# Side-chain swaps in a minibinder against ENY2

The target was the transcription and mRNA export factor ENY2.

Target sequence: MLHFIYETHCLCFFFFFFLRLKELLRAKLIECGWRDQVKALCKEVIKEKGLENVTVEDLVAGVTPKGRALVPDSVKKELLQRIKAFLSQHST

Starting minibinder: NKEIKELLKELKNLMIDYVIKEILLKALLKELKKIAKILEKQKADPDIKRAMWKIIKKQAKKIRKLEKERRKKFKERMKEILKRIQKLLKKDKE

Computed backbone of the complex, before any changes:
């Protein structure tokens, strides 16, 4: 019983932490112009497929790998550091 | 511990993938709303407007379905990774 209650509280803390981290990541991507770069990639997929033929699935599949590659390494490093710090504080 | 390092990398990648797709899907919904407003104002053949409206509604429904499915998968996978990390940390204390 106590282990179940403890695990539930830990998952809640992790969930709130990841929600805040998600919003931080979104803000950093907007600041570095990632959103505008992804819009340009969407236009390229639409041009390649044709407006009448393109689907949401085509846009997601065509843009996601390049969008992932456009994330700055500094953003990736900061994200990992914040996750490690959080888990270190809550593992003792 | 190498396994914990790999799980932390997976958690990072999961977060990045989720945020990227969330931004993309919300941007697509915003563009569909713009198209719907333009269509509503157009003085065009009612049959053409009806056909275009059907396409807009179908695409919006697909986007919302994808958002729901991805949110569910994200939550499930995050819980799995966190539970595995917690188990590994408990064994290290023994």
């Amino acid at each position: 019983m106590l282990h179940f209650i403890y695990e539930t509280h830990c998952l809640c803390f992790f969930f709130f932490f990841f929600l805040r981290l998600k919003e931080l990541l979104r803000a950093k991507l907007i600041e570095c112009g990632w959103r505008d770069q992804v819009k340009a990639l969407c236009k390229e997929v639409i041009k390649e497929k044709g407006l009448e033929n393109v689907t949401v699935e085509d846009l997601v599949a065509g843009v996601t790998p390049k969008g992932r590659a456009l994330v700055p390494d500094s953003v990736k490093k900061e994200l990992l550091q914040r996750i490690k710090a959080f888990l270190s504080q809550h593992s003792t | 511990n190498k396994e914990i390092k790999e799980l932390l990398k997976e958690l990072k990648n999961l977060m990045i993938d989720y945020v990227i797709k969330e931004i993309l899907l919300k941007a697509l919904l915003k563009e569909l709303k713009k198209i719907a407003k333009i269509l509503e104002k157009q003085k065009a053949d009612p049959d053409i407007k009806r056909a275009m409206w059907k396409i807009i509604k179908k695409q919006a429904k697909k986007i919302r379905k994808l958002e729901k499915e991805r949110r569910k998968k994200f939550k499930e996978r995050m819980k799995e990774i966190l539970k595995r990390i917690q188990k590994l940390l408990k064994k290290d204390k023994e």

All structures and binding effects here were predicted, not measured, and may be mistaken.

## Gln59→Lys

Gln59, in the binder's second helix, only grazed the target's Val56. With lysine there, predicted affinity was much higher, and this mutant became the parent, the design on which further swaps were made and judged.

Lys59 lay against target Leu51 and Glu52 and hydrogen-bonded to the backbone of Glu52 and Val54. Its longer chain and charged tip probably suited these backbone carbonyls. In the binder's first helix, Val19 and Ile20 also gained contact with target Leu29.

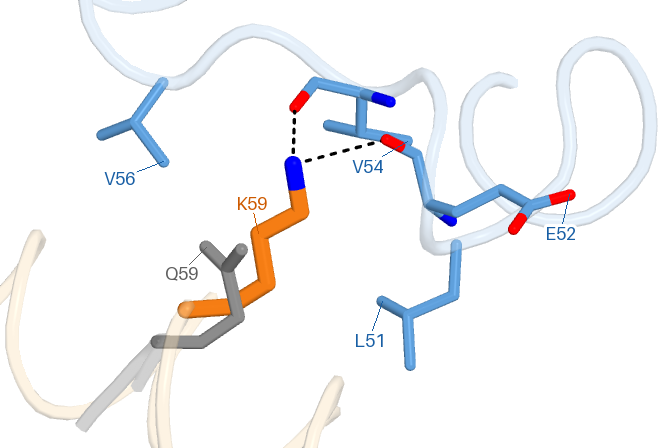
Gln59→Lys beside target Leu51, Glu52, Val54 and Val56, with the old side chain gray, the new one orange and target residues blue. In every panel, a dashed line is a polar contact in that particular model; the description keeps to bonds found in a majority of the models.

## Leu28→Asp

Leu28, in the binder's first helix, rested on the target's Cys42, Val56 and Leu59. Predicted affinity fell sharply with aspartate. The new side chain hardly reached Val56 and Leu59, and the binder shifted. A short, charged group was probably a poor match for this nonpolar patch.

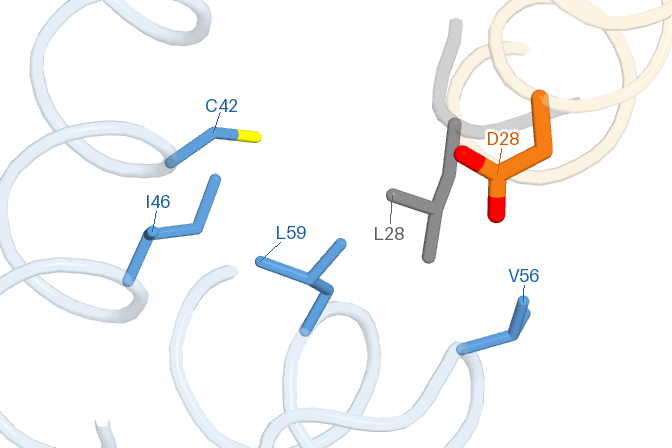
Leu28→Asp with target Cys42, Ile46, Val56 and Leu59.

## Leu24→Arg and Arg70→Asn

The binder's Leu24 sat among target Val38, Leu59, Val60 and Val63, while its Arg70 had no lasting contact. The modelled interaction got much weaker with this pair. Arg24 still touched Val38 and Val63 and bonded to the Val60 backbone, but lost Leu59; Asn70 made no steady contact. Placing a charge in a hydrophobic groove was the likelier cost, although neither swap was tested alone.

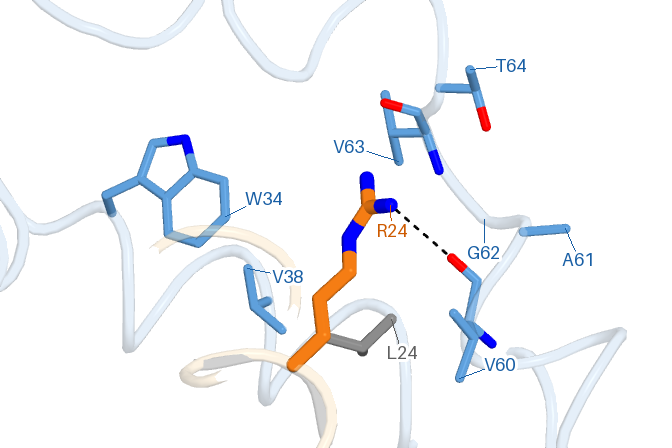
Leu24→Arg with target Val38, Val60 and Val63.

## Arg70→Phe and Met78→Phe

In the binder's second helix, Arg70 had no regular partner and Met78 leaned on target Phe14 and Phe18. This mutant was less likely to bind, by the model. Phe70 reached target Val60, but Phe78 kept only Phe14, and the first helix lost contacts with target Leu25 and Leu29. Either ring may have disturbed the way that helix sat.

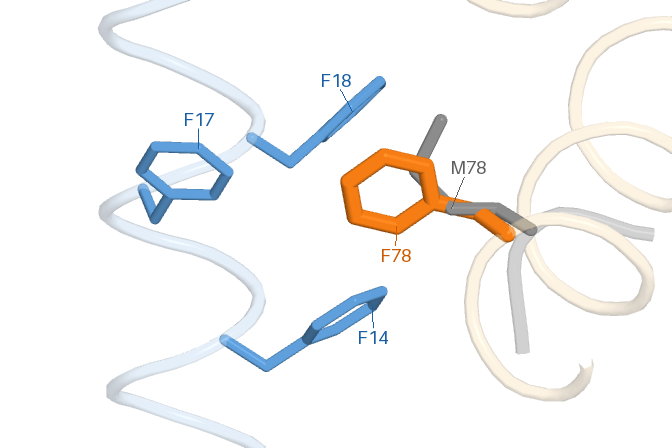
Met78→Phe with target Phe14, Phe17 and Phe18.

## Leu25→Tyr

The binder's Leu25 touched target Val60. Tyrosine left predicted affinity about the same, and the parent was retained. The ring met the same valine, suggesting that this position had room for a larger side chain but little to gain from one.

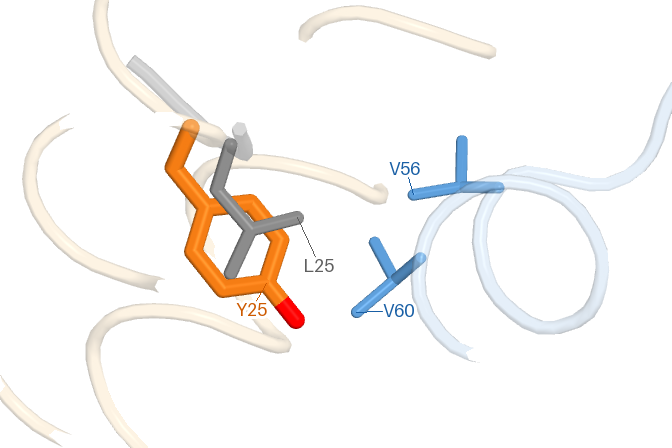
Leu25→Tyr with target Val56 and Val60.

## Glu22→Leu and Glu31→Gln

The binder's Glu22 formed salt bridges with target Lys22 and Arg26, and its Glu31 lay against target Lys43. The predicted effect of replacing both was strongly negative. The binder took a different pose, with Leu22 just brushing target Val60 and Gln31 brushing Leu79 and Ile83. The acidic side chains may have held the helix in register along the target's basic residues, but their separate roles were not resolved.

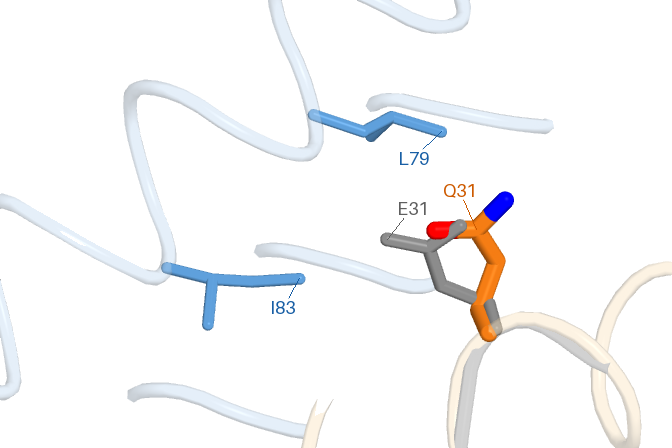
Glu31→Gln near target Leu79 and Ile83, with the old binder laid onto the new pose.

## Lys21→Ser

Lys21 of the binder ran along target Val60 and hydrogen-bonded to Thr64. Predicted affinity decreased with serine. Ser21 held no steady contact, presumably because it was too short to reach either partner.

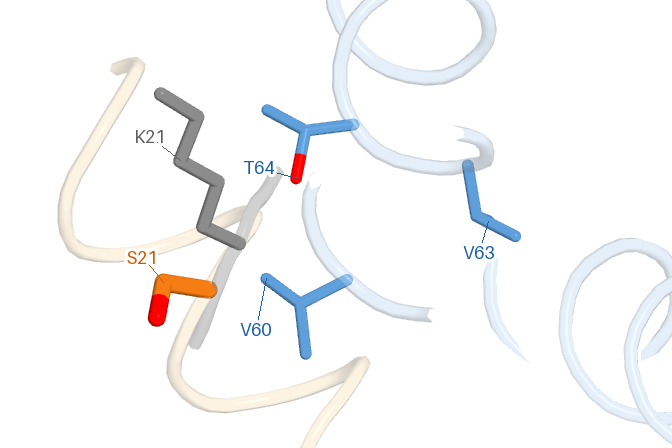
Lys21→Ser with target Val60, Val63 and Thr64.

## Lys21→Asp

The same binder lysine, with its contacts to target Val60 and Thr64, was changed to aspartate. The modelled interaction got weaker. Asp21 kept a hydrogen bond to Thr64 but did not cover Val60. Taken with the serine mutant, this suggested that the hydrogen bond was not enough, and that lysine's long aliphatic stem or its positive charge mattered.

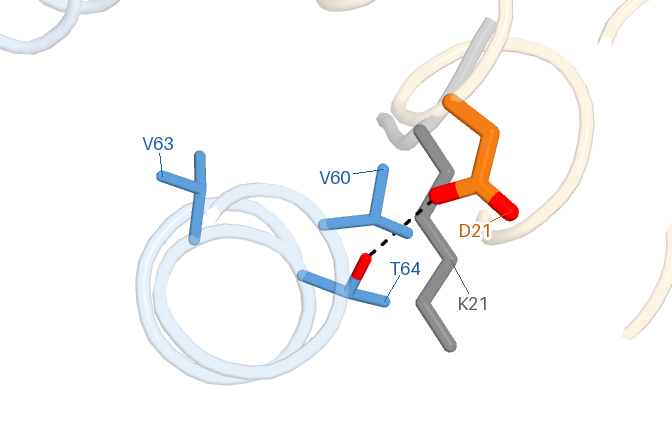
Lys21→Asp with target Val60, Val63 and Thr64.

## Ile20→Val and Gln86→Thr

The binder's Ile20 nestled against target Leu29, Trp34, Gly67 and Arg68, with a backbone hydrogen bond to Trp34. Its Gln86 only skimmed target Met1 and Ile5. Predicted affinity was essentially unchanged, so the swaps were not kept. Val20 traded Arg68 for Val63 and preserved the rest, while Thr86 had no steady partner. A smaller branched hydrophobic residue apparently served the site around Trp34 about as well.

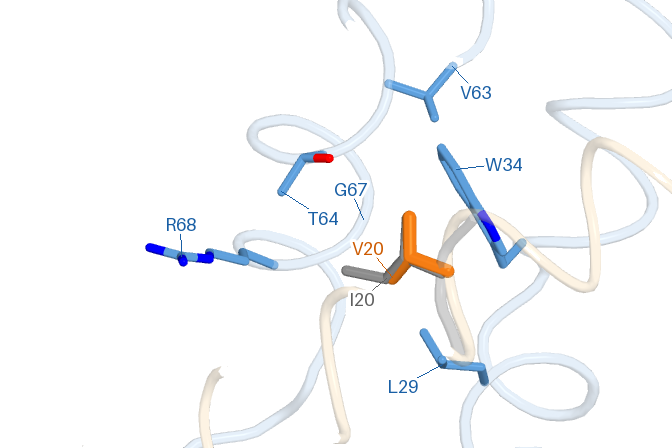
Ile20→Val with target Leu29, Trp34, Val63, Gly67 and Arg68.

## Lys9→Tyr and Leu11→Asn

Early in the binder's first helix, Lys9 scarcely touched target Leu80, and Leu11 rested on Ile83. By the model, this mutant was far less likely to bind. Tyr9 settled onto Leu80, and Asn11 met Phe18 in place of Ile83. Farther along, binder Ile20 lost target Leu29 and its hydrogen bond to Trp34. A polar amide on a hydrophobic surface was a plausible cause, but the tyrosine could also have contributed.

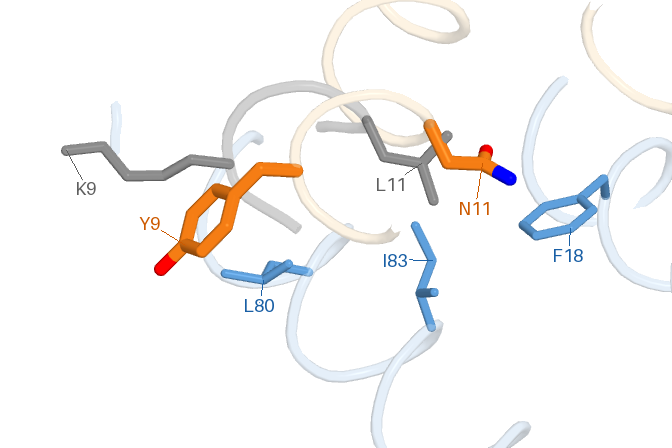
Leu11→Asn and Lys9→Tyr with target Phe18, Leu80 and Ile83.

## Ile23→Leu and Leu66→Met

The binder's Ile23 fitted against target Arg26, Leu29, Trp34 and Arg35, whereas its Leu66 lightly touched Val56 and Val60. Predicted affinity was lower for the pair. Met66 made firmer contact with Val56, but Leu23 lost Arg35, and binder Val19 and Ile20 came off target Leu29. Isoleucine's branching may have suited this site better, though the methionine's share was unknown.

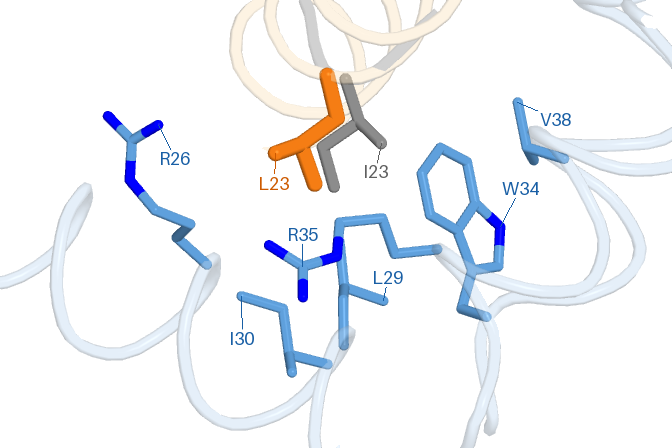
Ile23→Leu with target Arg26, Leu29, Trp34 and Arg35.

## Met78→Arg and Ile85→Val

Binder Met78 lay on target Phe14 and Phe18, and binder Ile85 on Leu87. Together the swaps made the modelled interaction far weaker. The pose shifted, leaving Arg78 with only a glancing contact to target Val54 and Val85 with no steady one. Charging one hydrophobic contact while shortening another probably unseated this end of the second helix.

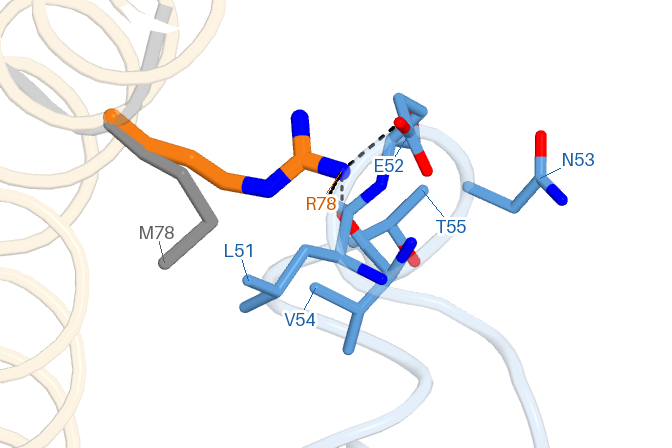
Met78→Arg near target Leu51, Glu52 and Val54, with the old binder laid onto the new pose.

## Ile56→Val and Lys59→Arg

The binder's Ile56 grazed target Leu51, and its Lys59 covered Leu51 and Glu52 while bonding to the backbone of Glu52 and Val54. Predicted affinity decreased greatly. The new valine had no steady contact. Arg59 bonded to the backbone of Leu51 and Val54 and lay on target Val56, and binder Val19 lost target Arg26 and Leu29. Positive charge alone was apparently insufficient: arginine's broader tip may have seated the binder differently, although the valine could have shared the blame.

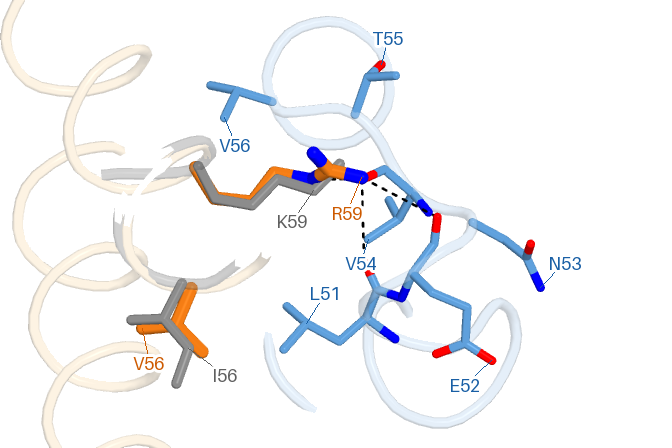
Lys59→Arg and Ile56→Val with target Leu51, Glu52, Val54 and Val56.

## Val19→Ile

Val19 of the binder was tucked against target Leu25, Arg26 and Leu29. Adding a single carbon had a large negative predicted effect. Ile19 touched Lys22 and Leu25 but missed Arg26 and Leu29, and the neighboring binder residues Tyr18, Ile20 and Ile23 all lost contacts. The site seemed too tight for the extra bulk.

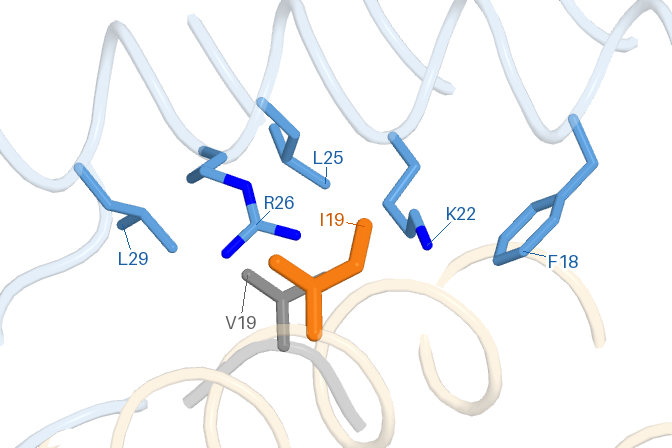
Val19→Ile with target Lys22, Leu25, Arg26 and Leu29.

## Ala27→His

The binder's Ala27 faced target Val38. With histidine, the mutant was less likely to bind, by the model. The ring reached target Lys39 and Cys42 instead, while the first helix lost contacts with Leu25, Leu29 and Ile83. A small side chain here probably let the helix lie closer.

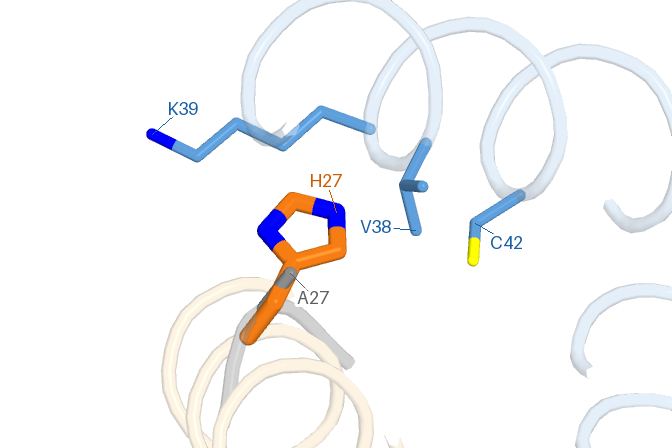
Ala27→His with target Val38, Lys39 and Cys42.

## Ile16→Met

Binder Ile16 touched target Leu25, Val71 and Leu79. Methionine lowered predicted affinity. It kept those partners and added Lys76, so its own contacts did not explain the decline. Binder Val19 and Ile20, however, lost target Leu29, and the hydrogen bond to Trp34 disappeared, hinting that the longer chain displaced the next helical turn.

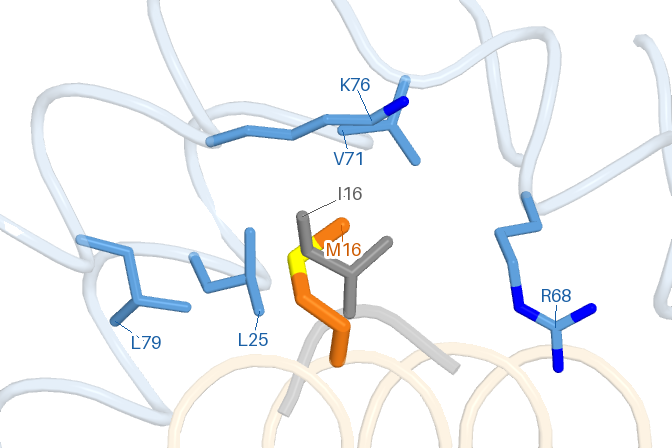
Ile16→Met with target Leu25, Val71, Lys76 and Leu79.

## Met15→Leu and Lys34→Glu

The binder's Met15 lay against target Phe18, Leu21 and Lys22, and its Lys34 sat near the like-charged target Lys43. Predicted affinity increased, and this mutant became the new parent.

Leu15 kept Leu21 and Lys22 and exchanged Phe18 for Leu25. Glu34 formed no steady contact, but the unfavorable lysine pairing was gone. A better hydrophobic fit, relief of repulsion, or both could have accounted for the gain.

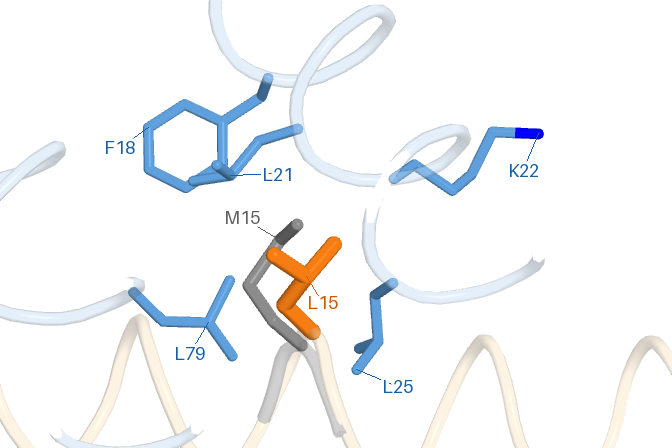
Met15→Leu with target Phe18, Leu21, Lys22 and Leu25.

## Gln86→Phe

In the new parent, binder Gln86 made only a faint contact with target Cys10. Phenylalanine left the modelled interaction about as strong as before and was not adopted. The ring lay on target Leu87 and Ser91, but covering this edge of the interface seemed to add little.

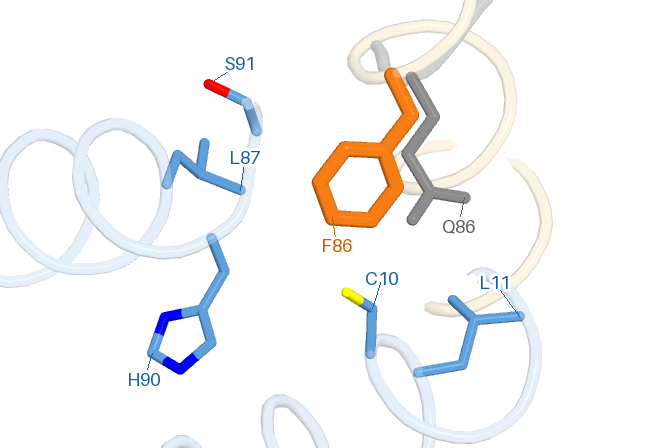
Gln86→Phe with target Cys10, Leu87 and Ser91.

## The resulting design

The best design carried Gln59→Lys, Met15→Leu and Lys34→Glu. Its predicted affinity was much higher than that of the starting binder, and its interface was modelled with confidence.

Final sequence: NKEIKELLKELKNLLIDYVIKEILLKALLKELKEIAKILEKQKADPDIKRAMWKIIKKKAKKIRKLEKERRKKFKERMKEILKRIQKLLKKDKE

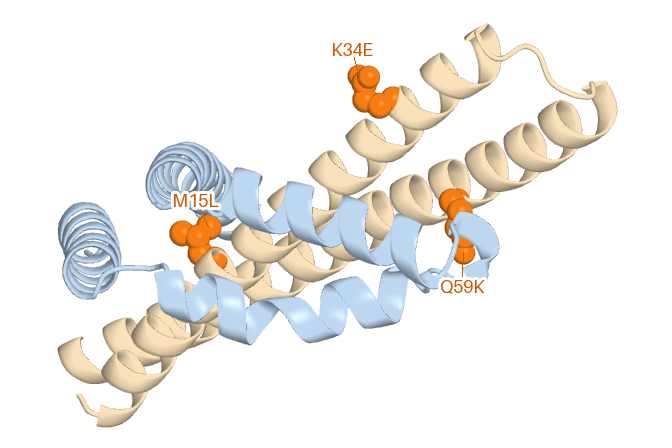
The final complex, with the target pale blue, the binder pale orange and side chains that differ from the start as orange spheres.

## What the predictions favor against ENY2

The predictions favored a closely fitted hydrophobic face on the binder's first helix. At its center, Val19, Ile20 and Ile23 gathered around target Leu29, with the two isoleucines also on Trp34. Contact with Leu29 was eroded in most mutants with lower predicted affinity, making it a useful sign of good seating, though not a proven cause. Binder Leu11, Leu15 and Ile16 continued this face on one side, and Leu24, Ala27 and Leu28 on the other. Size mattered, with valine preferred to isoleucine at 19, isoleucine to methionine at 16, and alanine to histidine at 27.

Around that core, the favored binder had Lys59 bonding to the target backbone at Glu52 and Val54, and Lys21 spanning target Val60 and Thr64. Its Glu22 and Glu31 faced target Lys22, Arg26 and Lys43, and position 34 no longer set a positive charge beside Lys43. Binder Met78 and Ile85 gave the second helix nonpolar contacts with target Phe18 and Leu87. The preferences at binder positions 11, 15, 22, 23, 24, 31, 34, 78 and 85 came only from paired swaps and were less certain.

The predictions argued against charged or polar side chains on the hydrophobic face, extra bulk at its tight positions, and short replacements for Lys21. Binder positions 25 and 86 accepted aromatic rings without predicted benefit, and new contacts were generally not worth having when they came with a looser fit around target Leu29 and Trp34.